Biochemist: The target is a MoaE family protein, from the family that supplies the large subunit of molybdopterin synthase. Its sequence: MGTETSFEVVNAVLSAEPISVDQAIAAVESDTAGAVVSFSGVVRNHDGGKAVERLSYSAHPTAHQVMADVVARLAAEQTAAVDSAAPGGGSAQPVRIWAAHRIGMLEIGDPALVCAVAAAHRGQAFAVCSELVDRIKEQVPIWKEQFFTDGTVEWVGAGS
The binder is a minibinder of 85 residues, and this starting sequence is the first reference: MRIRIDNDEIEIEVDPKAYARDPSRFLRAALEELDDELRRRGYRIVDFHAKMRKRDNRYEISVSGKLRSDDGSDTREFNFTITID

Predicted starting complex, target first:
């Protein structure tokens, strides 16, 4: 037992049930966090100049594992970075992370990806949240399937 | 079937008939086979975009996306089009 933990992954899942920013924020709040930053990627009624009729997200069988791995790697990297960024030289302030991507059928306005990050200071909270969102979108094999009112269907996804 | 990568082509084995005209399952199988072949060549798929439209009782699927070499120094584009009767 050499070192204290300076991060917590509170949640990193794919959810068939509705997700919310309020849920994410409540989960990461703590007495030691001075900042909480959240992101909500929501379903829009329009994409690429065309009206969306319906939308769903599906996940490759490995997506649950990839989601967990992506968030864990980011958390580990942030633990290493805390020593160089913290005023007063402390490493005691954990970064708490909550992330969920919705799967299944979604309606317009539903959150598709929700992330929340709590950290000692706002600069780190913003930076970690931004990186978290980017990595999830780039690496987790979740496919968006869009059915447009003109009868076309489009798929967009990240590689493995 | 044949996949265009910039000015080159590669071939993968995916039979559209095996997927009972299920475009989502066909697309997933095709991209998995493509990814397997690309990994042997030192590349991985970064992203893709696919579009399907129905024309005269046929389905036309066009796919495009980006590849990146394992060391991150090279990026290429791929695309293919399939018509399913």
């Amino acid at each position: 037992m050499g070192t204290e933990t300076s991060f917590e992954v509170v949640n990193a899942v794919l959810s068939a049930e509705p997700i919310s920013v309020d849920q994410a924020i409540a989960a990461v709040e703590s007495d030691t966090a001075g900042a909480v930053v959240s992101f909500s990627g929501v379903v829009r009624n329009h994409d690429g100049g065309k009206a969306v009729e319906r939308l769903s997200y599906s996940a490759h069988p490995t997506a649950h594992q990839v989601m967990a791995d992506v968030v864990a790697r980011l958390a580990a990297e942030q633990t290493a970075a805390v020593d160089s960024a913290a005023p007063g030289g402390g490493s005691a302030q954990p970064v708490r992370i909550w992330a969920a991507h919705r799967i299944g059928m979604l309606e317009i306005g539903d959150p598709a990806l929700v992330c929340a990050v709590a950290a000692a200071h706002r600069g780190q909270a913003f930076a970690v949240c931004s990186e978290l969102v980017d990595r999830i979108k780039e690496q987790v094999p979740i496919w968006k399937e869009q059915f447009f009112t003109d009868g076309t269907v489009e798929w967009v996804g990240a590689g493995s | 079937m044949r996949i265009r990568i910039d000015n080159d082509e590669i071939e993968i084995e995916v039979d559209p008939k095996a997927y009972a005209r299920d475009p989502s399952r066909f697309l997933r199988a095709a991209l998995e086979e493509l990814d397997d072949e690309l990994r042997r060549r030192g590349y991985r798929i970064v992203d893709f975009h696919a579009k399907m439209r129905k024309r005269d009782n046929r389905y036309e699927i066009s796919v495009s996306g980006k590849l990146r070499s394992d060391d991150g120094s090279d990026t290429r584009e791929f695309n293919f089009t399939i018509t399913i009767d």
How does it sit on the target?

Structural biologist: It lays helix 1, strands 3 and 4 and the loop between those strands over a patch centred on two target tryptophans, Trp143 and Trp155. From the helix, the binder's Leu27 and Leu31 rest on that aromatic surface, while Ser24, Arg28, Glu32 and Arg39 hydrogen-bond around it. From the loop, Phe48 covers both tryptophans. Strand 4 runs beside a target strand, with backbone hydrogen bonds from Ala50 to Trp155 and from Met52 to Val153. All of this, including every verdict on binding, is inferred from computed structures; nothing has been measured.

Biochemist: Take a design with two mutations, p.Leu31Phe and p.Phe48Tyr. Leu31 lies against the target's Trp143. Phe48 touches Trp143, Trp155, Val156 and Gly157, and its backbone hydrogen-bonds to Gly157. What happens?

Structural biologist: The pair is predicted to be strongly deleterious, so the reference stays. The model no longer places the binder reliably, which leaves no new contacts to interpret. Both mutations alter the surface facing the tryptophans, and this design can't say which one does the harm.

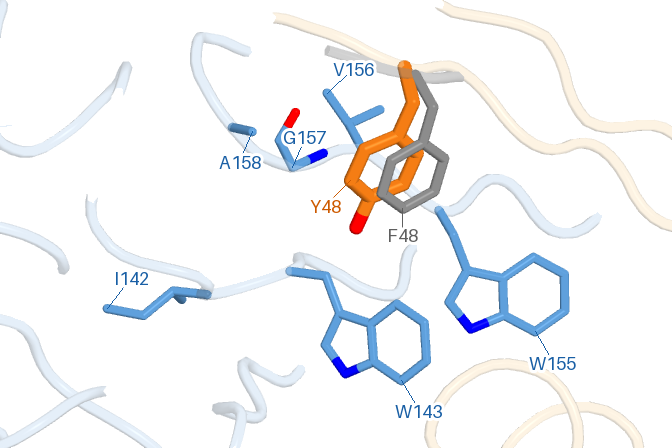
Close-up of p.Phe48Tyr, with the old side chain in gray, the new one in orange and target residues including Trp143, Trp155 and Gly157 in blue. Only one of the repeated predictions is pictured each time, with dashes for its possible hydrogen bonds; the description keeps to bonds found in a majority of the models.

Biochemist: Next, p.Arg39Glu on helix 1. Arg39 hydrogen-bonds to the target's Ser160. Does reversing the charge matter?

Structural biologist: By the model it is neutral, and the reference is kept. Glu39 has no lasting contact with the target, so the lost hydrogen bond to Ser160 probably contributes little to predicted binding.

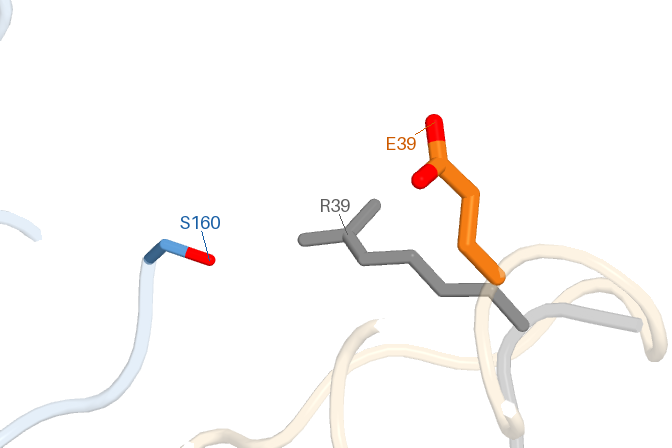
Close-up of p.Arg39Glu beside the target's Ser160.

Biochemist: Consider p.Ser24Asn, also on helix 1. Ser24 hydrogen-bonds to the target's Glu145 and Trp155, and asparagine is polar too.

Structural biologist: Even so, this design is far less likely to bind, by the model, and the reference is unchanged. The binder again loses a dependable position on the target. With no trustworthy contacts for Asn24, the structures don't explain why.

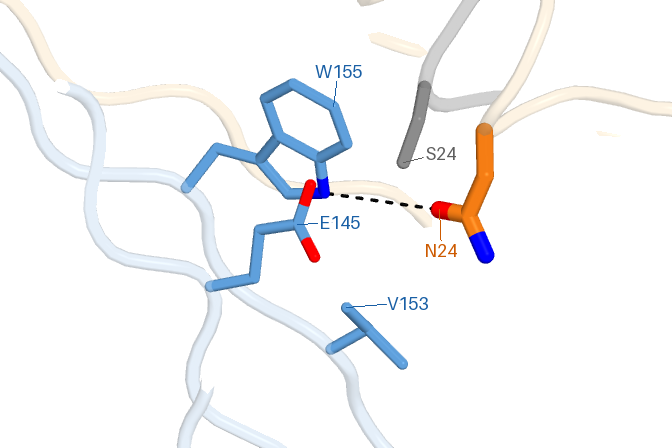
Close-up of p.Ser24Asn near the target's Glu145, Val153 and Trp155.

Biochemist: Now p.Ser24Asp together with p.His49Lys. Ser24 has the same two hydrogen bonds, and His49, on strand 4, hydrogen-bonds to the target's Glu154 and touches Val156.

Structural biologist: Predicted binding is much weaker, and the reference stands. No reliable placement survives here either. Asp24 would bring negative charge towards the target's Glu145, which may be part of the problem, but the two mutations aren't separated.

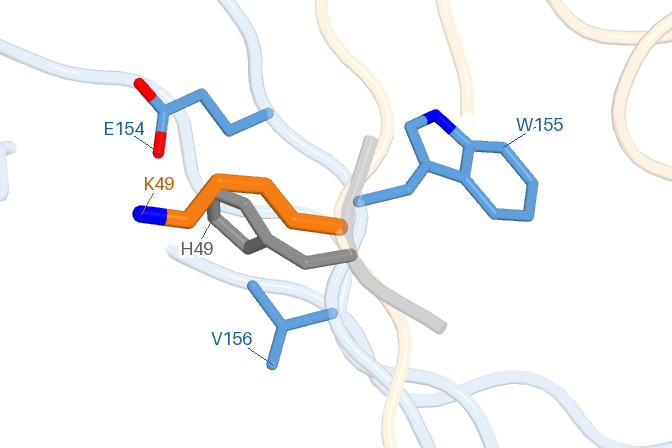
Close-up of p.His49Lys near the target's Glu154, Trp155 and Val156.

Biochemist: What about p.Leu27Met? Leu27 sits on helix 1 against both target tryptophans, Trp143 and Trp155.

Structural biologist: This single mutation is predicted to be beneficial, and the design becomes the new reference. Met27 keeps Trp155 but gives up Trp143, which Asp35 now touches. Arg28 shifts from Trp143 towards Ser58. Methionine's flexible, nonpolar chain may simply settle better against Trp155, though the contact changes alone don't prove it.

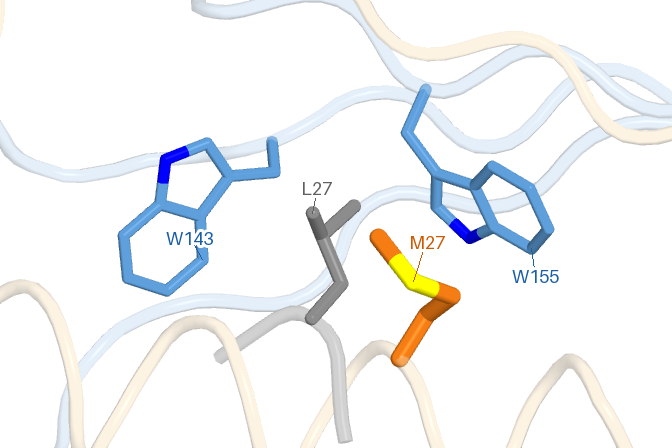
Close-up of p.Leu27Met near the target's Trp143 and Trp155.

Biochemist: On that reference, combine p.Ser24Ile and p.Phe48Pro. Ser24 now hydrogen-bonds to the target's Glu145 only. Phe48 touches Trp155 and keeps its backbone hydrogen bond to Gly157.

Structural biologist: The score barely separates this design from the reference, which is retained. Ile24 trades the hydrogen bond for contact with the target's Phe147, Val153 and Trp155. Pro48 reaches Trp143 and Gly157 and preserves the backbone hydrogen bond. The new nonpolar contacts at 24 may offset the loss of the aromatic ring at 48, but only the combined effect is known.

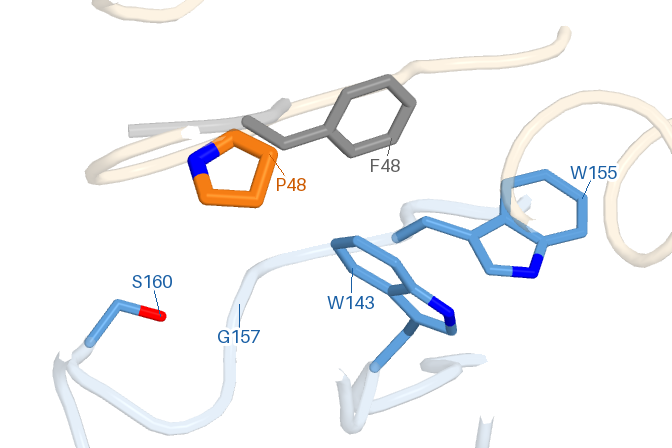
Close-up of p.Phe48Pro near the target's Trp143, Trp155, Gly157 and Ser160.

Biochemist: Another pair: p.Leu31Ala on the helix and p.Lys51Leu on strand 4. Leu31 meets the target's Trp143. Lys51 lies along Thr152 and Glu154, with the target's Lys50 close by.

Structural biologist: The design is inferior by the score, so the reference remains. Ala31 still reaches Trp143, and Leu51 keeps Glu154 but not Thr152. Alanine's smaller side chain probably covers less of the tryptophan, although Leu51 may share the blame.

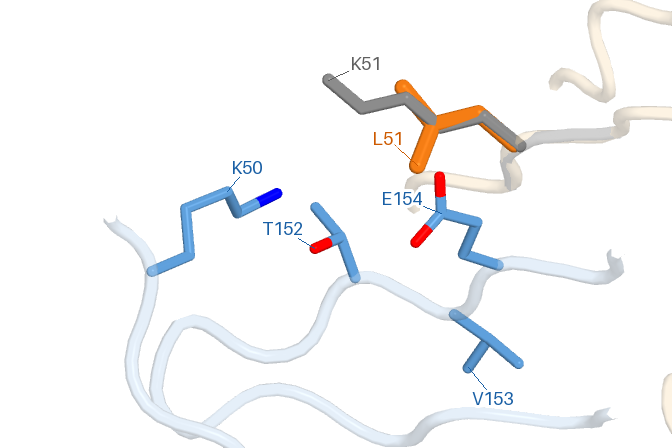
Close-up of p.Lys51Leu near the target's Lys50, Thr152, Val153 and Glu154.

Biochemist: Try p.Phe48Trp alone in the loop, where Phe48 touches the target's Trp155 and its backbone bonds to Gly157.

Structural biologist: It is predicted to be neutral, and the reference is not replaced. Trp48 adds contact with Trp143 and Gly157 and keeps the backbone hydrogen bond. Meanwhile, the binder's Arg28 loses its salt bridge with the target's Glu145, which may cancel the gain.

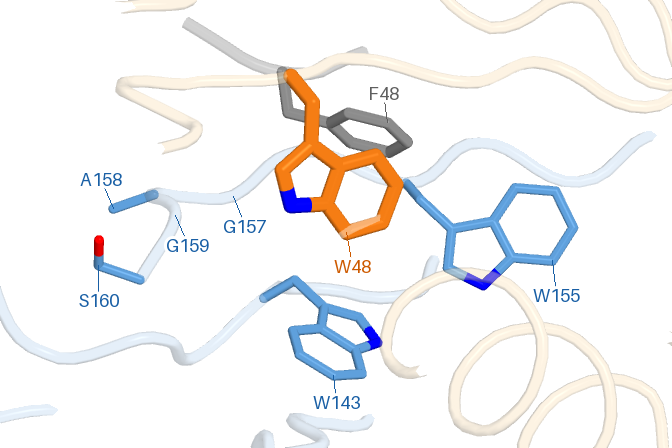
Close-up of p.Phe48Trp near the target's Trp143, Trp155 and residues Gly157 to Ser160.

Biochemist: That brings up Arg28 itself. The mutation is p.Arg28Asp; the arginine touches the target's Ser58 and forms a salt bridge with Glu145.

Structural biologist: Predicted binding is weaker, and the reference stays. Asp28 faces Glu145 with the same negative charge, so an attraction has likely become a repulsion.

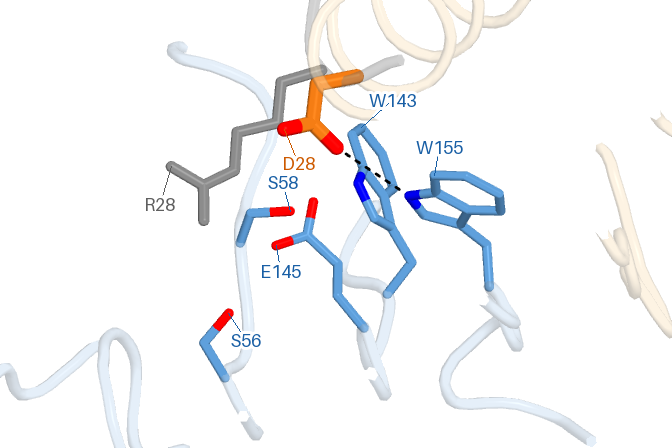
Close-up of p.Arg28Asp near the target's Ser58, Trp143 and Glu145.

Biochemist: Now p.Phe48Tyr with p.Ala50Val. Phe48 has the contacts just described, and Ala50, on strand 4, touches the target's Trp155 and pairs with it through the backbone.

Structural biologist: The model rates this design far less likely to bind, and the reference holds. There is no dependable placement to read contacts from. Valine is bulkier than alanine and may crowd Trp155, but Tyr48 changes at the same time.

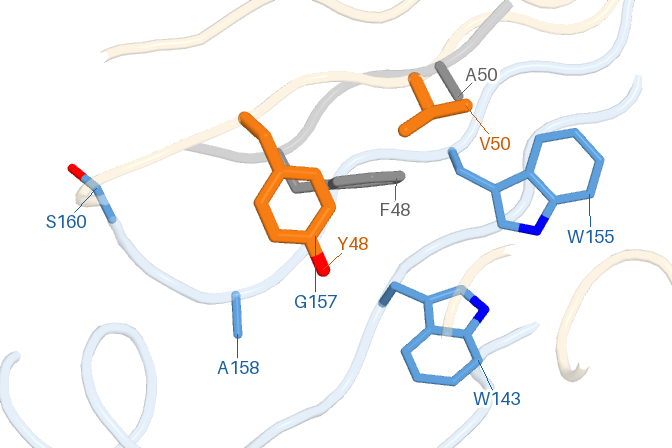
Close-up of p.Phe48Tyr and p.Ala50Val near the target's Trp143, Trp155 and Gly157.

Biochemist: Two more together: p.Glu32Ile on helix 1 and p.Lys54Pro on strand 4. Glu32 touches the target's Pro61, and Lys54 has no lasting contact.

Structural biologist: This design is superior by the score and becomes the new reference. Ile32 covers the target's His60 as well as Pro61, and Pro54 meets Gly151 and Thr152. Extra nonpolar contact at both ends of the interface is a plausible reason, with the credit unassigned.

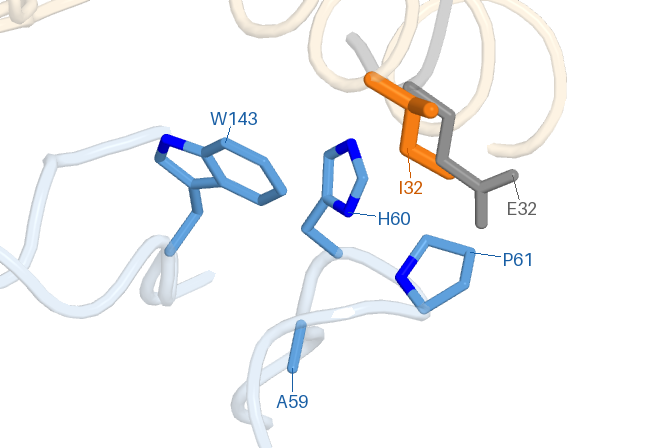
Close-up of p.Glu32Ile near the target's Ala59, His60, Pro61 and Trp143.

Biochemist: From there, a triple: p.Met27Leu, p.Ile32Val and p.Phe48Lys. Met27 touches the target's Trp155, Ile32 touches His60 and Pro61, and Phe48 touches Trp155 with its backbone bonded to Gly157.

Structural biologist: Predicted binding drops sharply, and the reference is kept. Leu27 and Val32 retain the contacts of the residues they replace. Lys48 touches Trp143 and Gly157 but leaves Trp155. A charged chain in place of an aromatic one is a reasonable suspect, not an isolated cause.

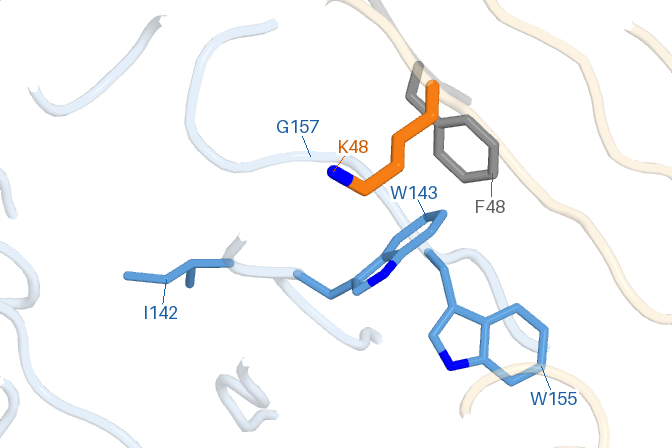
Close-up of p.Phe48Lys near the target's Ile142, Trp143, Trp155 and Gly157.

Biochemist: And p.Asp36Gln with p.Phe48Tyr? Asp36, on helix 1, hydrogen-bonds to the target's His60; Phe48 is as before.

Structural biologist: The pair is predicted to be strongly deleterious, leaving the reference in place. Gln36 loses touch with His60, which may contribute. Tyr48 actually contacts more of the target than Phe48 does, reaching Trp143, Trp155, Val156 and Gly157, so the contacts at 48 don't account for the fall.

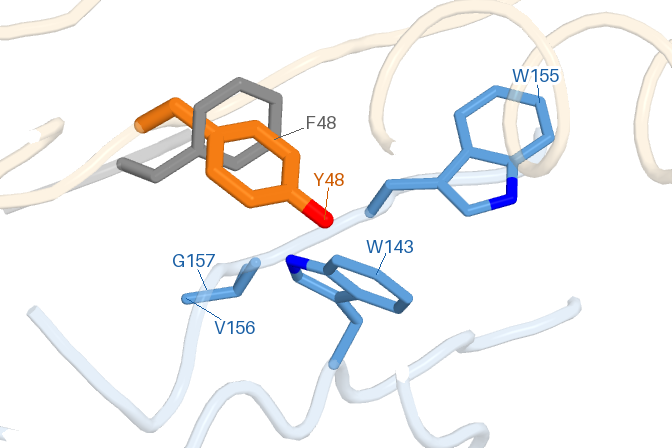
Close-up of p.Phe48Tyr near the target's Trp143, Trp155, Val156 and Gly157.

Biochemist: Does p.Phe48Trp behave differently on this newer reference? Phe48 still touches the target's Trp155 and bonds to Gly157 through its backbone.

Structural biologist: No real difference from the reference is predicted, and the reference stays. Trp48 again spreads over Trp143, Trp155 and Gly157. Arg28 again gives up its salt bridge with the target's Glu145, and Ile32 lets go of His60, so gains and losses may balance.

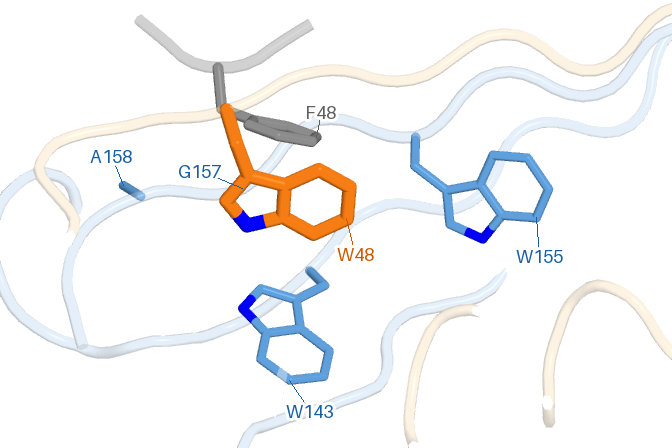
Close-up of p.Phe48Trp near the target's Trp143, Trp155, Gly157 and Ala158.

Biochemist: Another triple: p.Ile32Tyr and p.Asp35Tyr on helix 1, and p.Arg44Phe on strand 3. Ile32 touches the target's His60 and Pro61, Asp35 touches His60, and Arg44 touches Gln139.

Structural biologist: The design is more likely to bind, by the model, and is the new reference. Tyr32 reaches Ala59, His60, Pro61 and Trp143, and its side chain hydrogen-bonds to the backbone of Ala59. Tyr35 covers His60, Pro141 and Trp143, while Phe44 stays on Gln139. The broader aromatic contact from the helix probably helps, but the three mutations aren't tested apart.

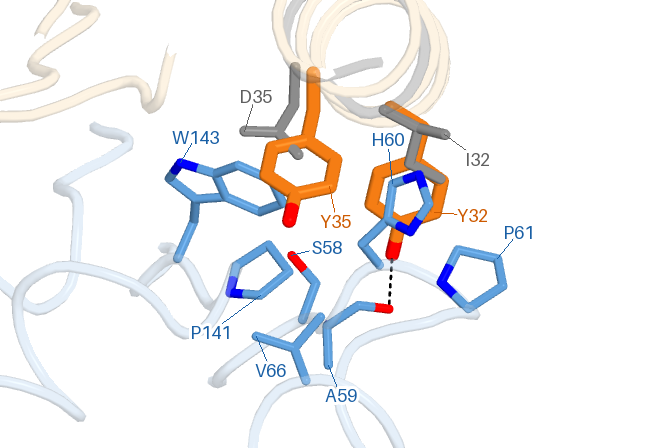
Close-up of p.Ile32Tyr and p.Asp35Tyr near the target's Ala59, His60, Pro61, Pro141 and Trp143.

Biochemist: Back to strand 4 with p.Pro54Leu. Pro54 touches the target's Gly151.

Structural biologist: It is predicted to be deleterious, so the reference remains. Leu54 finds no lasting contact, and nearby Lys51 loses both Thr152 and its salt bridge with the target's Glu154. Those losses are the likeliest reason.

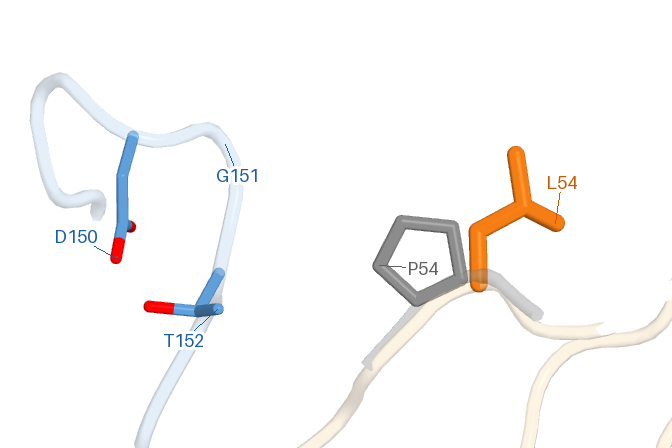
Close-up of p.Pro54Leu near the target's Asp150, Gly151 and Thr152.

Biochemist: In the loop, p.Asp47Phe. Asp47 only grazes the target's Gly159 and Ser160.

Structural biologist: This design scores below the reference, which stands. Phe47 makes equally marginal contact, now with Gly157 and Ala158, so a large nonpolar side chain probably stays mostly uncovered. Lys51 also loses its salt bridge with the target's Glu154.

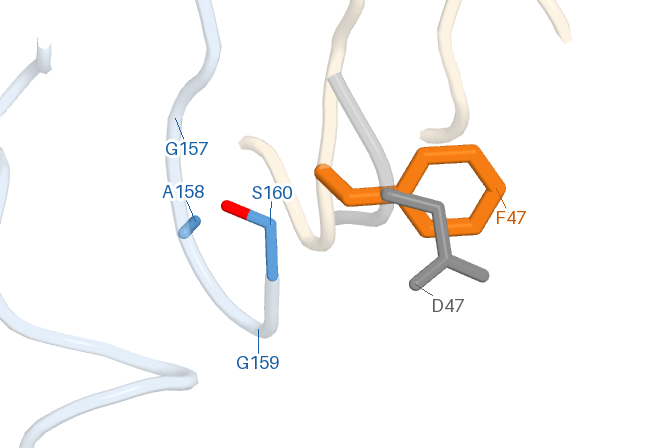
Close-up of p.Asp47Phe near the target's Gly157, Ala158, Gly159 and Ser160.

Biochemist: Finally, p.Met27Lys, p.Asp47Ala and p.Phe48Leu. Met27 touches the target's Trp155, and Asp47 is marginal. Phe48 covers Trp143 and Trp155, and its backbone bonds to Gly157 and Ser160.

Structural biologist: Predicted binding is far weaker, and the reference is unchanged. Lys27 gains a hydrogen bond to the target's Ser58 and a salt bridge with Glu145. Ala47 still grazes Ser160. Leu48 keeps Trp143 and Gly157 but loses Trp155 and the backbone bond to Ser160. Replacing nonpolar Met27 with a charged residue and losing the ring at 48 may together outweigh the new polar contacts.

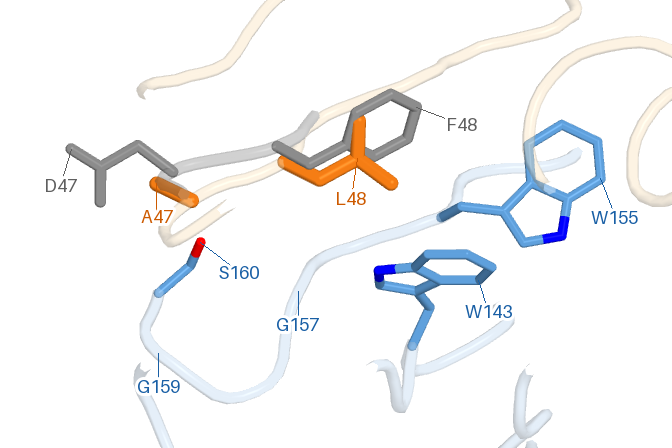
Close-up of p.Phe48Leu and p.Asp47Ala near the target's Trp143, Trp155, Gly157, Gly159 and Ser160.

Biochemist: Which design leads overall?

Structural biologist: The one with Tyr32, Tyr35 and Phe44, which also carries Met27 and Pro54. It is predicted to be far superior to the starting design. Its sequence: MRIRIDNDEIEIEVDPKAYARDPSRFMRAALYELYDELRRRGYFIVDFHAKMRPRDNRYEISVSGKLRSDDGSDTREFNFTITID

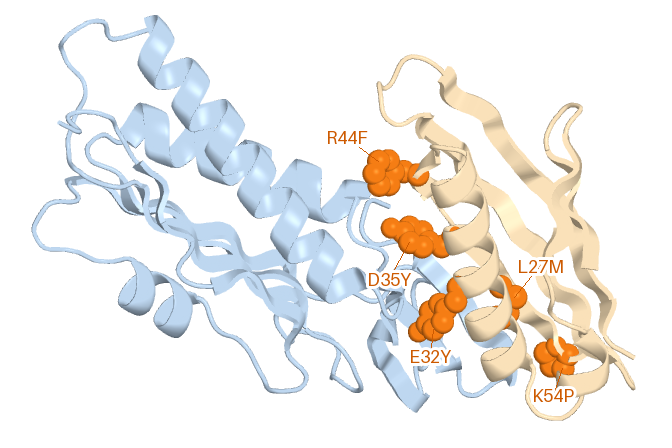
The whole final complex, with the target in pale blue, the binder in pale orange and the side chains that differ from the start as orange spheres.

Biochemist: So what does this target want from a binder?

Structural biologist: The predictions favor a nonpolar, largely aromatic helix face over the target's Trp143, Trp155, His60 and Pro61. On the binder, that means Met27, Leu31, Tyr32 and Tyr35, though the tyrosines are supported only as part of a group. Arg28 should stay positive opposite the target's Glu145, and Asp36 is worth keeping for His60.

At 48, phenylalanine and tryptophan score alike. Tyrosine, lysine and leucine appear only in designs that fall sharply, always with other mutations, so caution is wiser than a ban. Proline is tolerated alongside Ile24.

On strand 4, the favored pattern keeps the backbone pairing of Ala50 and Met52 with the target's Trp155 and Val153, Lys51 near Glu154, and proline rather than leucine at 54.

Avoid asparagine at 24, negative charge at 28 and a bulky nonpolar residue at 47. Position 39 seems free to vary, at least to glutamate. And extra contacts alone are a poor guide: Trp48 gains them without a predicted benefit.